Side-chain replacements in a nanobody against PTS sugar transporter subunit IIB

The target is PTS sugar transporter subunit IIB from Chloroflexota: MTNRTLKILAVCGSGVVSSSMIVTQIKDILGAHNIKVQTFELMPQMVKSHLERNEADLVVATTKVPGDIDIPIINAVALLSGMGKEQFVEELVTTAKKILDEGNGG

The starting nanobody, numbered sequentially along its chain, is: QVQLVESGGGSVQPGGSLRLSCVVSGYTDWINAVGWFRQVPGKGLEWVSGISVDDGTTYYADSVKGRFTISQDNAKNTVYLQMNSLKPEDTAMYYCAASLGFVRKRRAYLYWGKGTQVTVSS

Co-folded model of the target and the binder:
């Protein structure tokens, strides 16, 4: 169902790129497909501990995320480089729809 | 974009052996786990085995422990499943899959091959 809000962990390392830039693009991409998104901006090393106390559906990361992460992780480096952005968009949308379908008993 | 290509399926008699291969491309330094799943027509997908790519730790479903061995050749970006002492109930389509996260959770596996058929019959 497209009415359920998808919970996404937006992960960037420190440096010149902030996770807020990634969040904007995630919301734009998924919003074009009528997918509501709640995002949480985290450093890579915080993802595992966040998931111990909170639920989330998906990690979207521009840097490798350490630990045994049991939800899907999508490589978002294309948003930084500009190379392969269309493929990233398809991967993000396809994954989001799959999670929402499974979450609704699909 | 991660792509996986399986090979090595075929027909064998009970007690025989096969070695499956899975060649992985794209984002290979991000891949945390490679796993094998299987599906008999009309039944659900069953996790068979997995390997943590960085440290080489291997995991097996109880139904295949002692008979199947998963291994990797990182120089070739290839993961293998050696299947010994094959039984008719091992007959299935075998899929290779990759996860950027946990090795034993199906939902963490986003990238899937098209599968290779294994048939064990006299």
């Amino acid at each position: 169902m497209t009415n359920r809000t998808l919970k996404i962990l937006a992960v960037c390392g420190s440096g010149v790129v902030s996770s807020s830039m990634i969040v904007t693009q995630i919301k734009d991409i998924l919003g074009a497909h009528n997918i509501k998104v709640q995002t949480f901006e985290l450093m890579p090393q915080m993802v595992k501990s966040h998931l111990e106390r909170n639920e989330a559906d998906l990690v979207v990361a521009t840097t490798k995320v350490p630990g045994d992460i049991d939800i899907p992780i999508i490589n978002a480096v294309a948003l930084l480089s500009g190379m392969g952005k269309e493929q990233f968009v398809e991967e993000l949308v396809t994954t989001a729809k799959k999670i929402l379908d499974e979450g609704n008993g699909g | 974009q991660v792509q996986l290509v399986e090979s090595g399926g075929g027909s064998v008699q009970p007690g025989g052996s096969l070695r499956l291969s899975c060649v992985v491309s794209g984002y290979t330094d991000w891949i945390n786990a490679v796993g094998w799943f299987r599906q008999v027509p009309g039944k659900g997908l069953e996790w068979v085995s997995g390997i943590s790519v960085d440290d080489g730790t291997t995991y097996y479903a109880d139904s295949v422990k002692g008979r199947f061995t998963i291994s990797q050749d990182n120089a070739k970006n290839t993961v293998y499943l050696q299947m010994n002492s094959l039984k008719p109930e091992d007959t299935a389509m075998y899929y290779c899959a990759a996860s950027l996260g946990f090795v034993r959770k199906r939902r963490a596996y986003l990238y899937w091959g098209k599968g290779t058929q294994v048939t064990v019959s006299s």

All structures and binding outcomes here are computer predictions, not measurements.

The first trial alters the template, the best design so far. Introduce Tyr27→Lys, Arg107→Leu and Tyr111→Ile, and predicted binding declines. In the template, Tyr27 of CDR1 rests on target Asn75, while in CDR3, Arg107 forms a salt bridge and a backbone hydrogen bond with target Asp70, and Tyr111 hydrogen-bonds to target Glu91. Leucine and isoleucine cannot supply these polar interactions. The variant has no reliable pose.

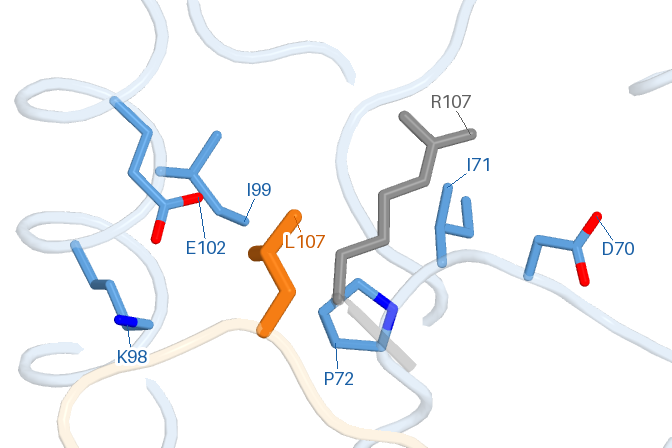
Arg107→Leu near target Asp70, Ile71 and Pro72, with the old side chain gray, the new one orange and target residues blue. These views use one predicted model apiece and draw its polar contacts as dashes; a bond that most other predictions lack is treated as absent in the text.

After Leu110→Phe, the binder is predicted to lose affinity. Leu110 of CDR3 lies against target Pro72 and Thr95. Phenylalanine is also hydrophobic, so its larger, rigid ring may be the difficulty, although its placement is uncertain.

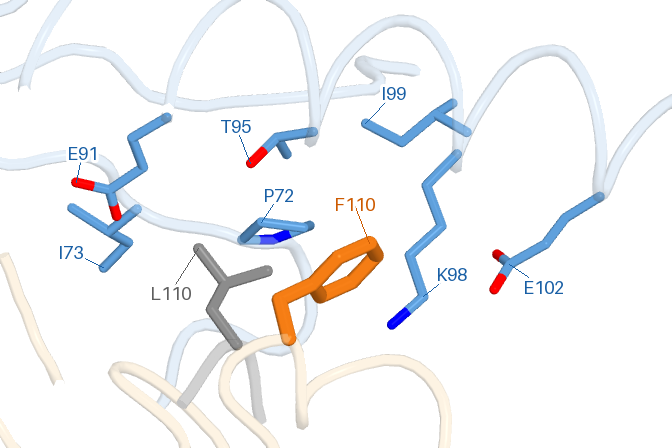
Leu110→Phe near target Pro72 and Thr95.

Introduced together, Leu100→Gly and Phe102→Tyr produce a predicted loss in binding. In CDR3, Leu100 touches target Ile73, and Phe102 lies on target Asp68 and Asp70, its backbone hydrogen-bonded to that of target Ile69. Tyrosine keeps the ring, but glycine removes a hydrophobic side chain and loosens the loop, which may explain why no clear pose emerges.

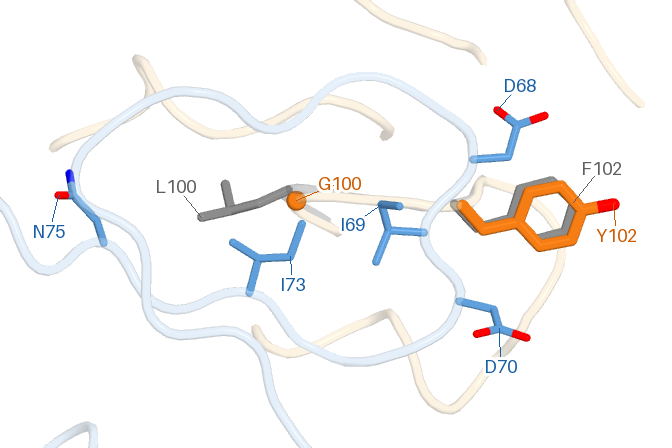
Phe102→Tyr and Leu100→Gly near target Asp68, Ile69, Asp70 and Ile73.

With Asp54→Asn, Leu100→Gln and Tyr111→Gly, predicted binding is weaker than the template's. Asp54 of CDR2 loses the charge that pairs with target Lys64, a polar amide replaces the leucine beside target Ile73, and the ring on target Glu91 disappears. Any of these could account for the poorly defined complex.

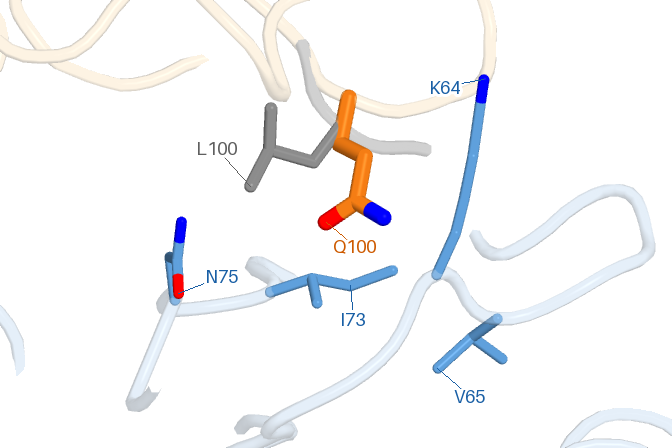
Leu100→Gln near target Ile73 and Asn75.

One would expect the variant with Tyr27→Phe, Phe102→Trp and Arg107→Asn to bind more weakly than the template. The aromatic replacements preserve character but alter size, while asparagine lacks the reach and charge that arginine offers target Asp70. The model cannot place this binder with confidence.

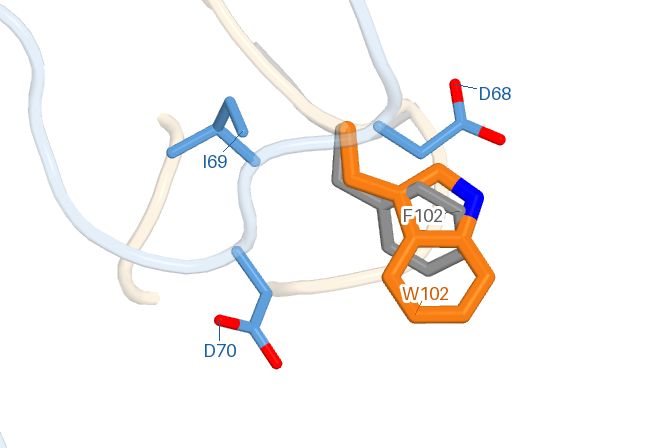
Phe102→Trp near target Asp68, Ile69 and Asp70.

Introduce Phe102→Leu and Arg107→Gly, and the result is a predicted decline in binding. Both binder positions contact target Asp70, so the flat ring and the counter-charge serving this loop go at once. No dependable pose remains, and the starting design is still the template.

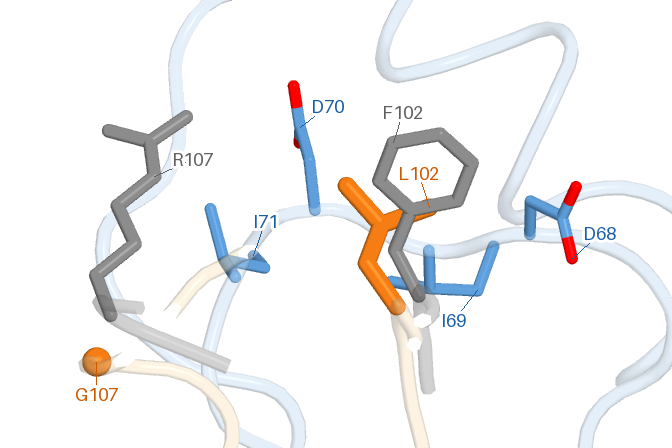
Phe102→Leu and Arg107→Gly near target Asp68, Ile69 and Asp70.

After Leu100→Phe and Phe102→Tyr, the binder shows a large gain in predicted affinity and becomes the template. The partners are unchanged: Phe100 meets target Ile73, and Tyr102 keeps target Asp68, Asp70 and the backbone bond to Ile69. Since Tyr102 fares poorly alongside Gly100, position 100 evidently matters, perhaps because a broad ring covers the isoleucine well.

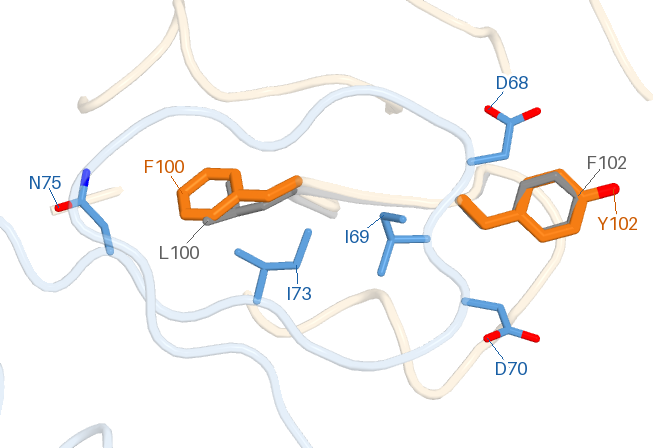
Phe102→Tyr and Leu100→Phe near target Asp68, Ile69, Asp70 and Ile73.

Introduced into this template, Trp30→His, Ala108→Trp and Leu110→His produce a large loss in predicted binding, with no settled pose. Trp30 of CDR1 spans target Ala61 through Lys64 and Asn75, a surface that histidine is probably too small to cover. In CDR3, bulk replaces alanine beside target Asp70, and a polar ring replaces leucine on target Pro72.

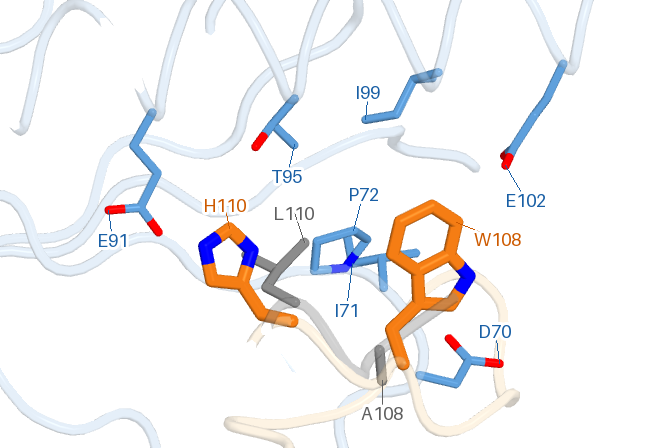
Ala108→Trp and Leu110→His near target Asp70, Ile71 and Pro72.

For Asp29→Trp with Ala108→Trp, predicted binding falls far below the template's. Asp29 of CDR1 has a backbone-mediated hydrogen bond with target Lys64, and Ala108 sits against target Asp70. The variant cannot be placed reliably. Crowding at position 108 would fit both trials with tryptophan there, but neither isolates it.

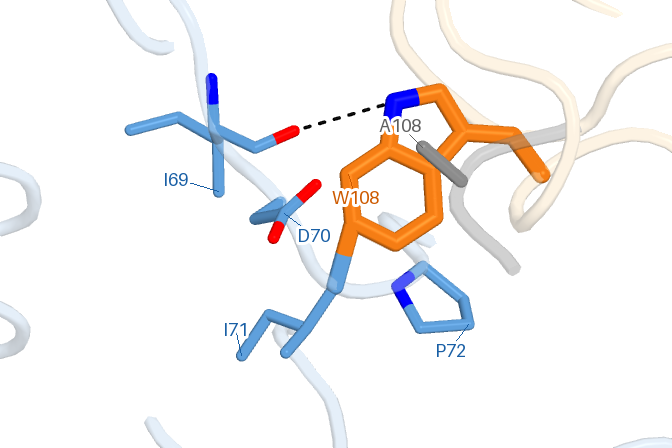
Ala108→Trp near target Asp70 and Ile71.

One would expect the variant with Asn32→Asp, Gly101→Ser and Leu110→Ile to bind far more weakly. Asn32 of CDR1 only grazes target Asp68, as Gly101 of CDR3 does target Ile69 and Ile73. Repulsion between aspartates, lost glycine flexibility or altered branching against target Pro72 might each contribute, but the uncertain pose cannot distinguish them.

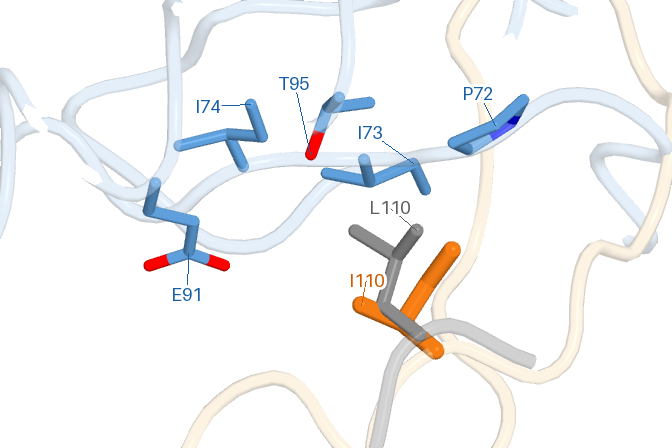
Leu110→Ile near target Pro72 and Thr95.

Introduce Tyr27→Trp, and predicted binding improves, so the replacement joins the template. Tyr27 touches target Asn75, whereas Trp27 has no persistent contact with the target. The binder's Trp30, however, now reaches target Ile73. The benefit appears indirect, possibly through the shape of CDR1.

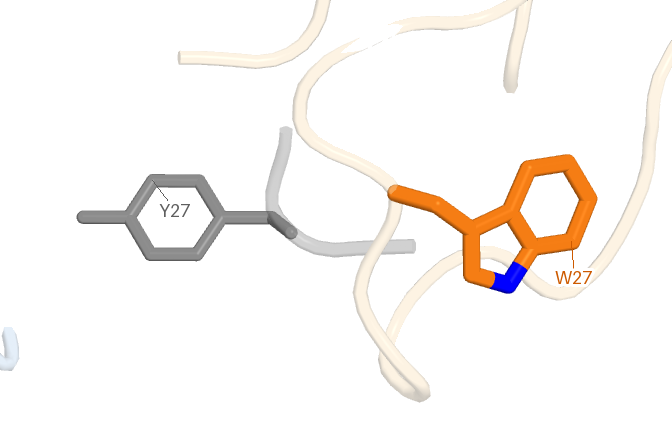
Tyr27→Trp, with no target residue close enough to be drawn.

After Tyr102→Leu and Arg107→Ile, the binder shows a large loss in predicted affinity and has no convincing pose. The ring over target Asp68 and Asp70 and the salt bridge to Asp70 give way to aliphatic groups, which seem poor partners for an acidic loop.

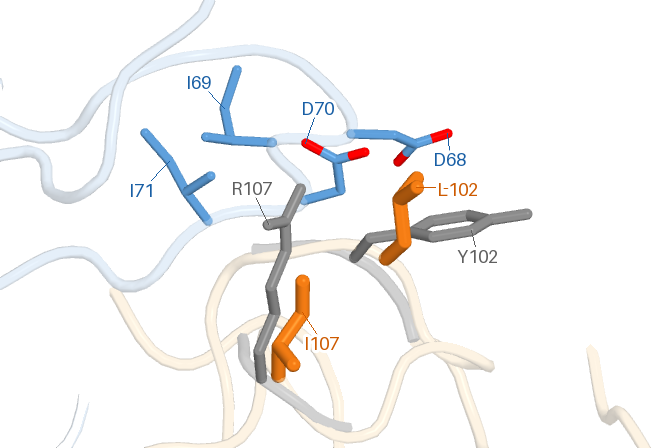
Arg107→Ile and Tyr102→Leu near target Asp68, Ile69 and Asp70.

Introduced into the template, Arg107→Ala, Leu110→Pro and Tyr111→Trp produce a steep drop in predicted binding. Alanine cannot pair with target Asp70, proline constrains the backbone opposite target Pro72, and tryptophan lacks the hydroxyl that tyrosine can offer target Glu91. With the pose unresolved, their shares are unknown.

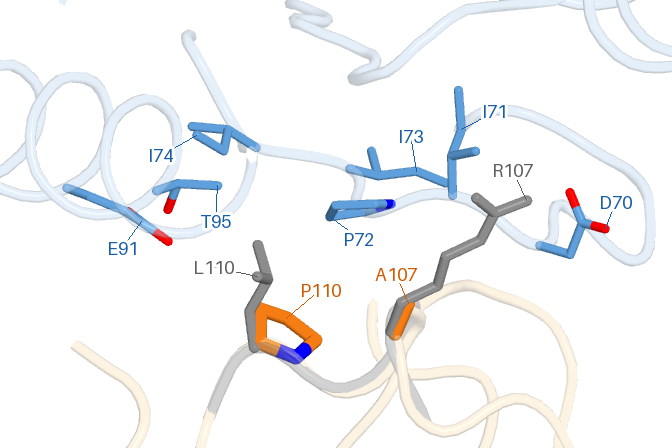
Leu110→Pro and Arg107→Ala near target Asp70, Ile71 and Pro72.

With Tyr102→Phe, Lys105→Ser and Ala108→Thr, all in CDR3, predicted binding is better than the template's, and all are carried forward. Phe102 keeps target Asp68 and the backbone bond to Ile69 but leaves Asp70. Ser105 touches target Asp70, as lysine does, and adds a hydrogen bond to its backbone. Thr108 extends alanine's contact to target Ile71. Small hydroxyl-bearing side chains seem to suit this loop, although the gain belongs to the set.

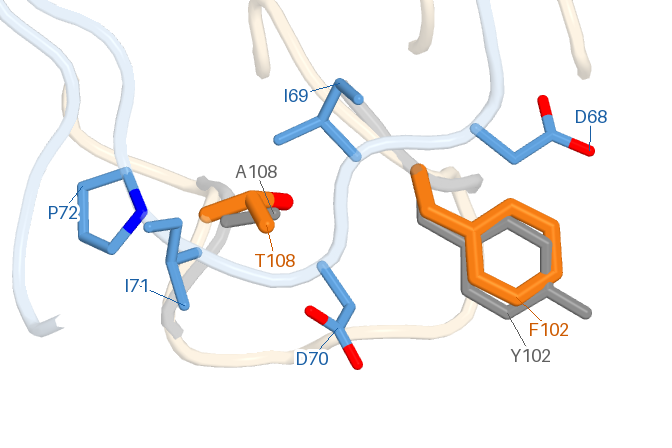
Tyr102→Phe and Ala108→Thr near target Asp68, Asp70 and Ile71.

One would expect the variant with Asn32→Tyr, Phe100→Val and Tyr109→Gly to bind far more weakly. A large ring enters where Asn32 now brushes target Lys64 and Gly67, and valine offers target Ile73 less surface. Tyr109 has no lasting target contact but may support CDR3. The binder's position becomes uncertain.

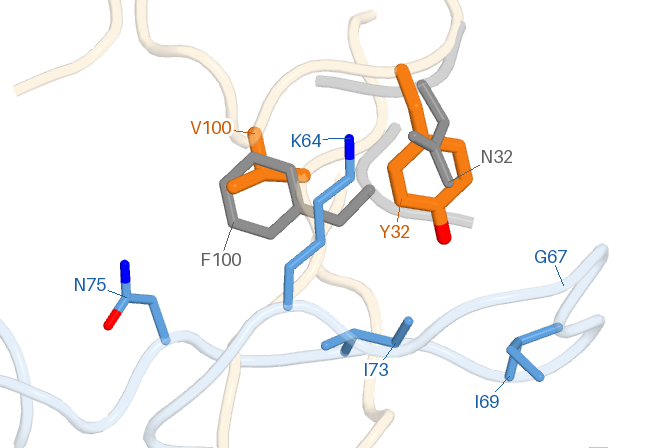
Asn32→Tyr and Phe100→Val near target Lys64, Gly67 and Ile73.

Introduce Asp54→Tyr and Phe100→Val, and predicted binding declines sharply, again without a trustworthy pose. In this template Asp54 no longer holds a steady target contact, so suspicion falls on the smaller side chain at target Ile73, though the new tyrosine could also interfere.

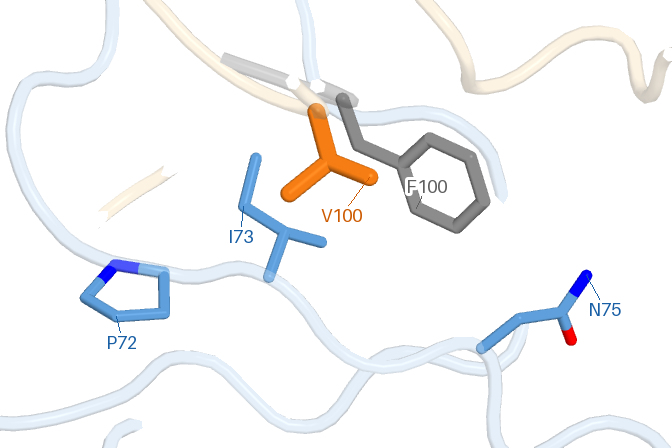
Phe100→Val near target Pro72, Ile73 and Asn75.

After Asp29→Tyr and Phe102→Leu, the binder shows a large loss in predicted affinity, and its pose shifts. Tyr29 touches target Asn75 in place of the bond to Lys64. Leu102 touches target Asp68 and Ile69 without the backbone pairing. Trp30 leaves target Ala61, Thr62 and Thr63, meeting Ile74 and Phe88 and hydrogen-bonding to the Asn75 backbone. These new contacts apparently fail to compensate.

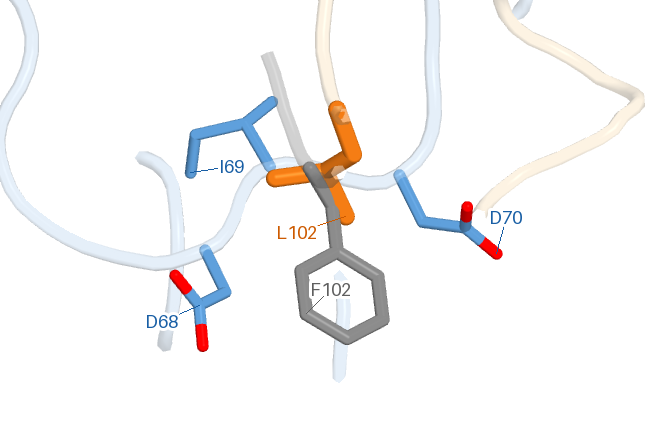
Phe102→Leu near target Asp68, Ile69 and Asp70.

The best design carries Tyr27→Trp, Leu100→Phe, Lys105→Ser and Ala108→Thr, with position 102 back to phenylalanine. It is predicted to bind far better than the start, through a confidently modelled interface: QVQLVESGGGSVQPGGSLRLSCVVSGWTDWINAVGWFRQVPGKGLEWVSGISVDDGTTYYADSVKGRFTISQDNAKNTVYLQMNSLKPEDTAMYYCAASFGFVRSRRTYLYWGKGTQVTVSS

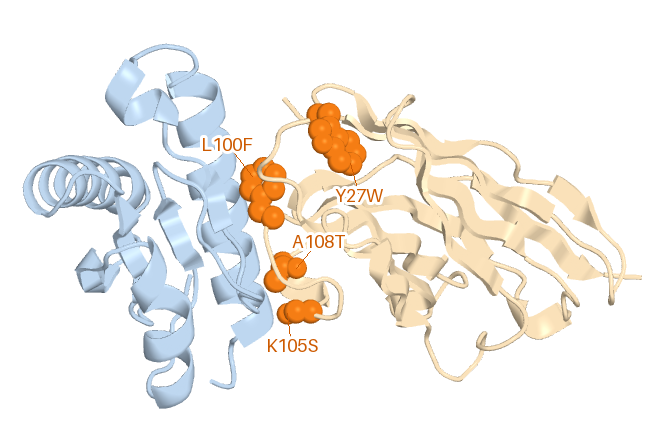
The final complex, target pale blue and binder pale orange, with side chains that differ from the start as orange spheres.

The predictions favor a binder that combines aromatic coverage of the target's 61–75 segment with polar bonds to its acidic loop. Binder Trp30 covers target Ala61 through Lys64, Ile73 and Asn75, while Asp29 bonds to target Lys64 and Trp27 seems to help indirectly. Phenylalanine at binder position 100 suits target Ile73, and phenylalanine or tyrosine at 102 accompanies backbone pairing with target Ile69. Around target Asp70, the preferred set is Arg107 with the small Ser105 and Thr108. Binder Leu110 on target Pro72 and Tyr111 on target Glu91 complete the interface.

The predictions disfavor phenylalanine at binder position 110. On the weaker evidence of combined replacements, they also disfavor small or polar residues at 100, leucine at 102, tryptophan at 108, large rings at 29, and giving up Trp30, Arg107 or Tyr111.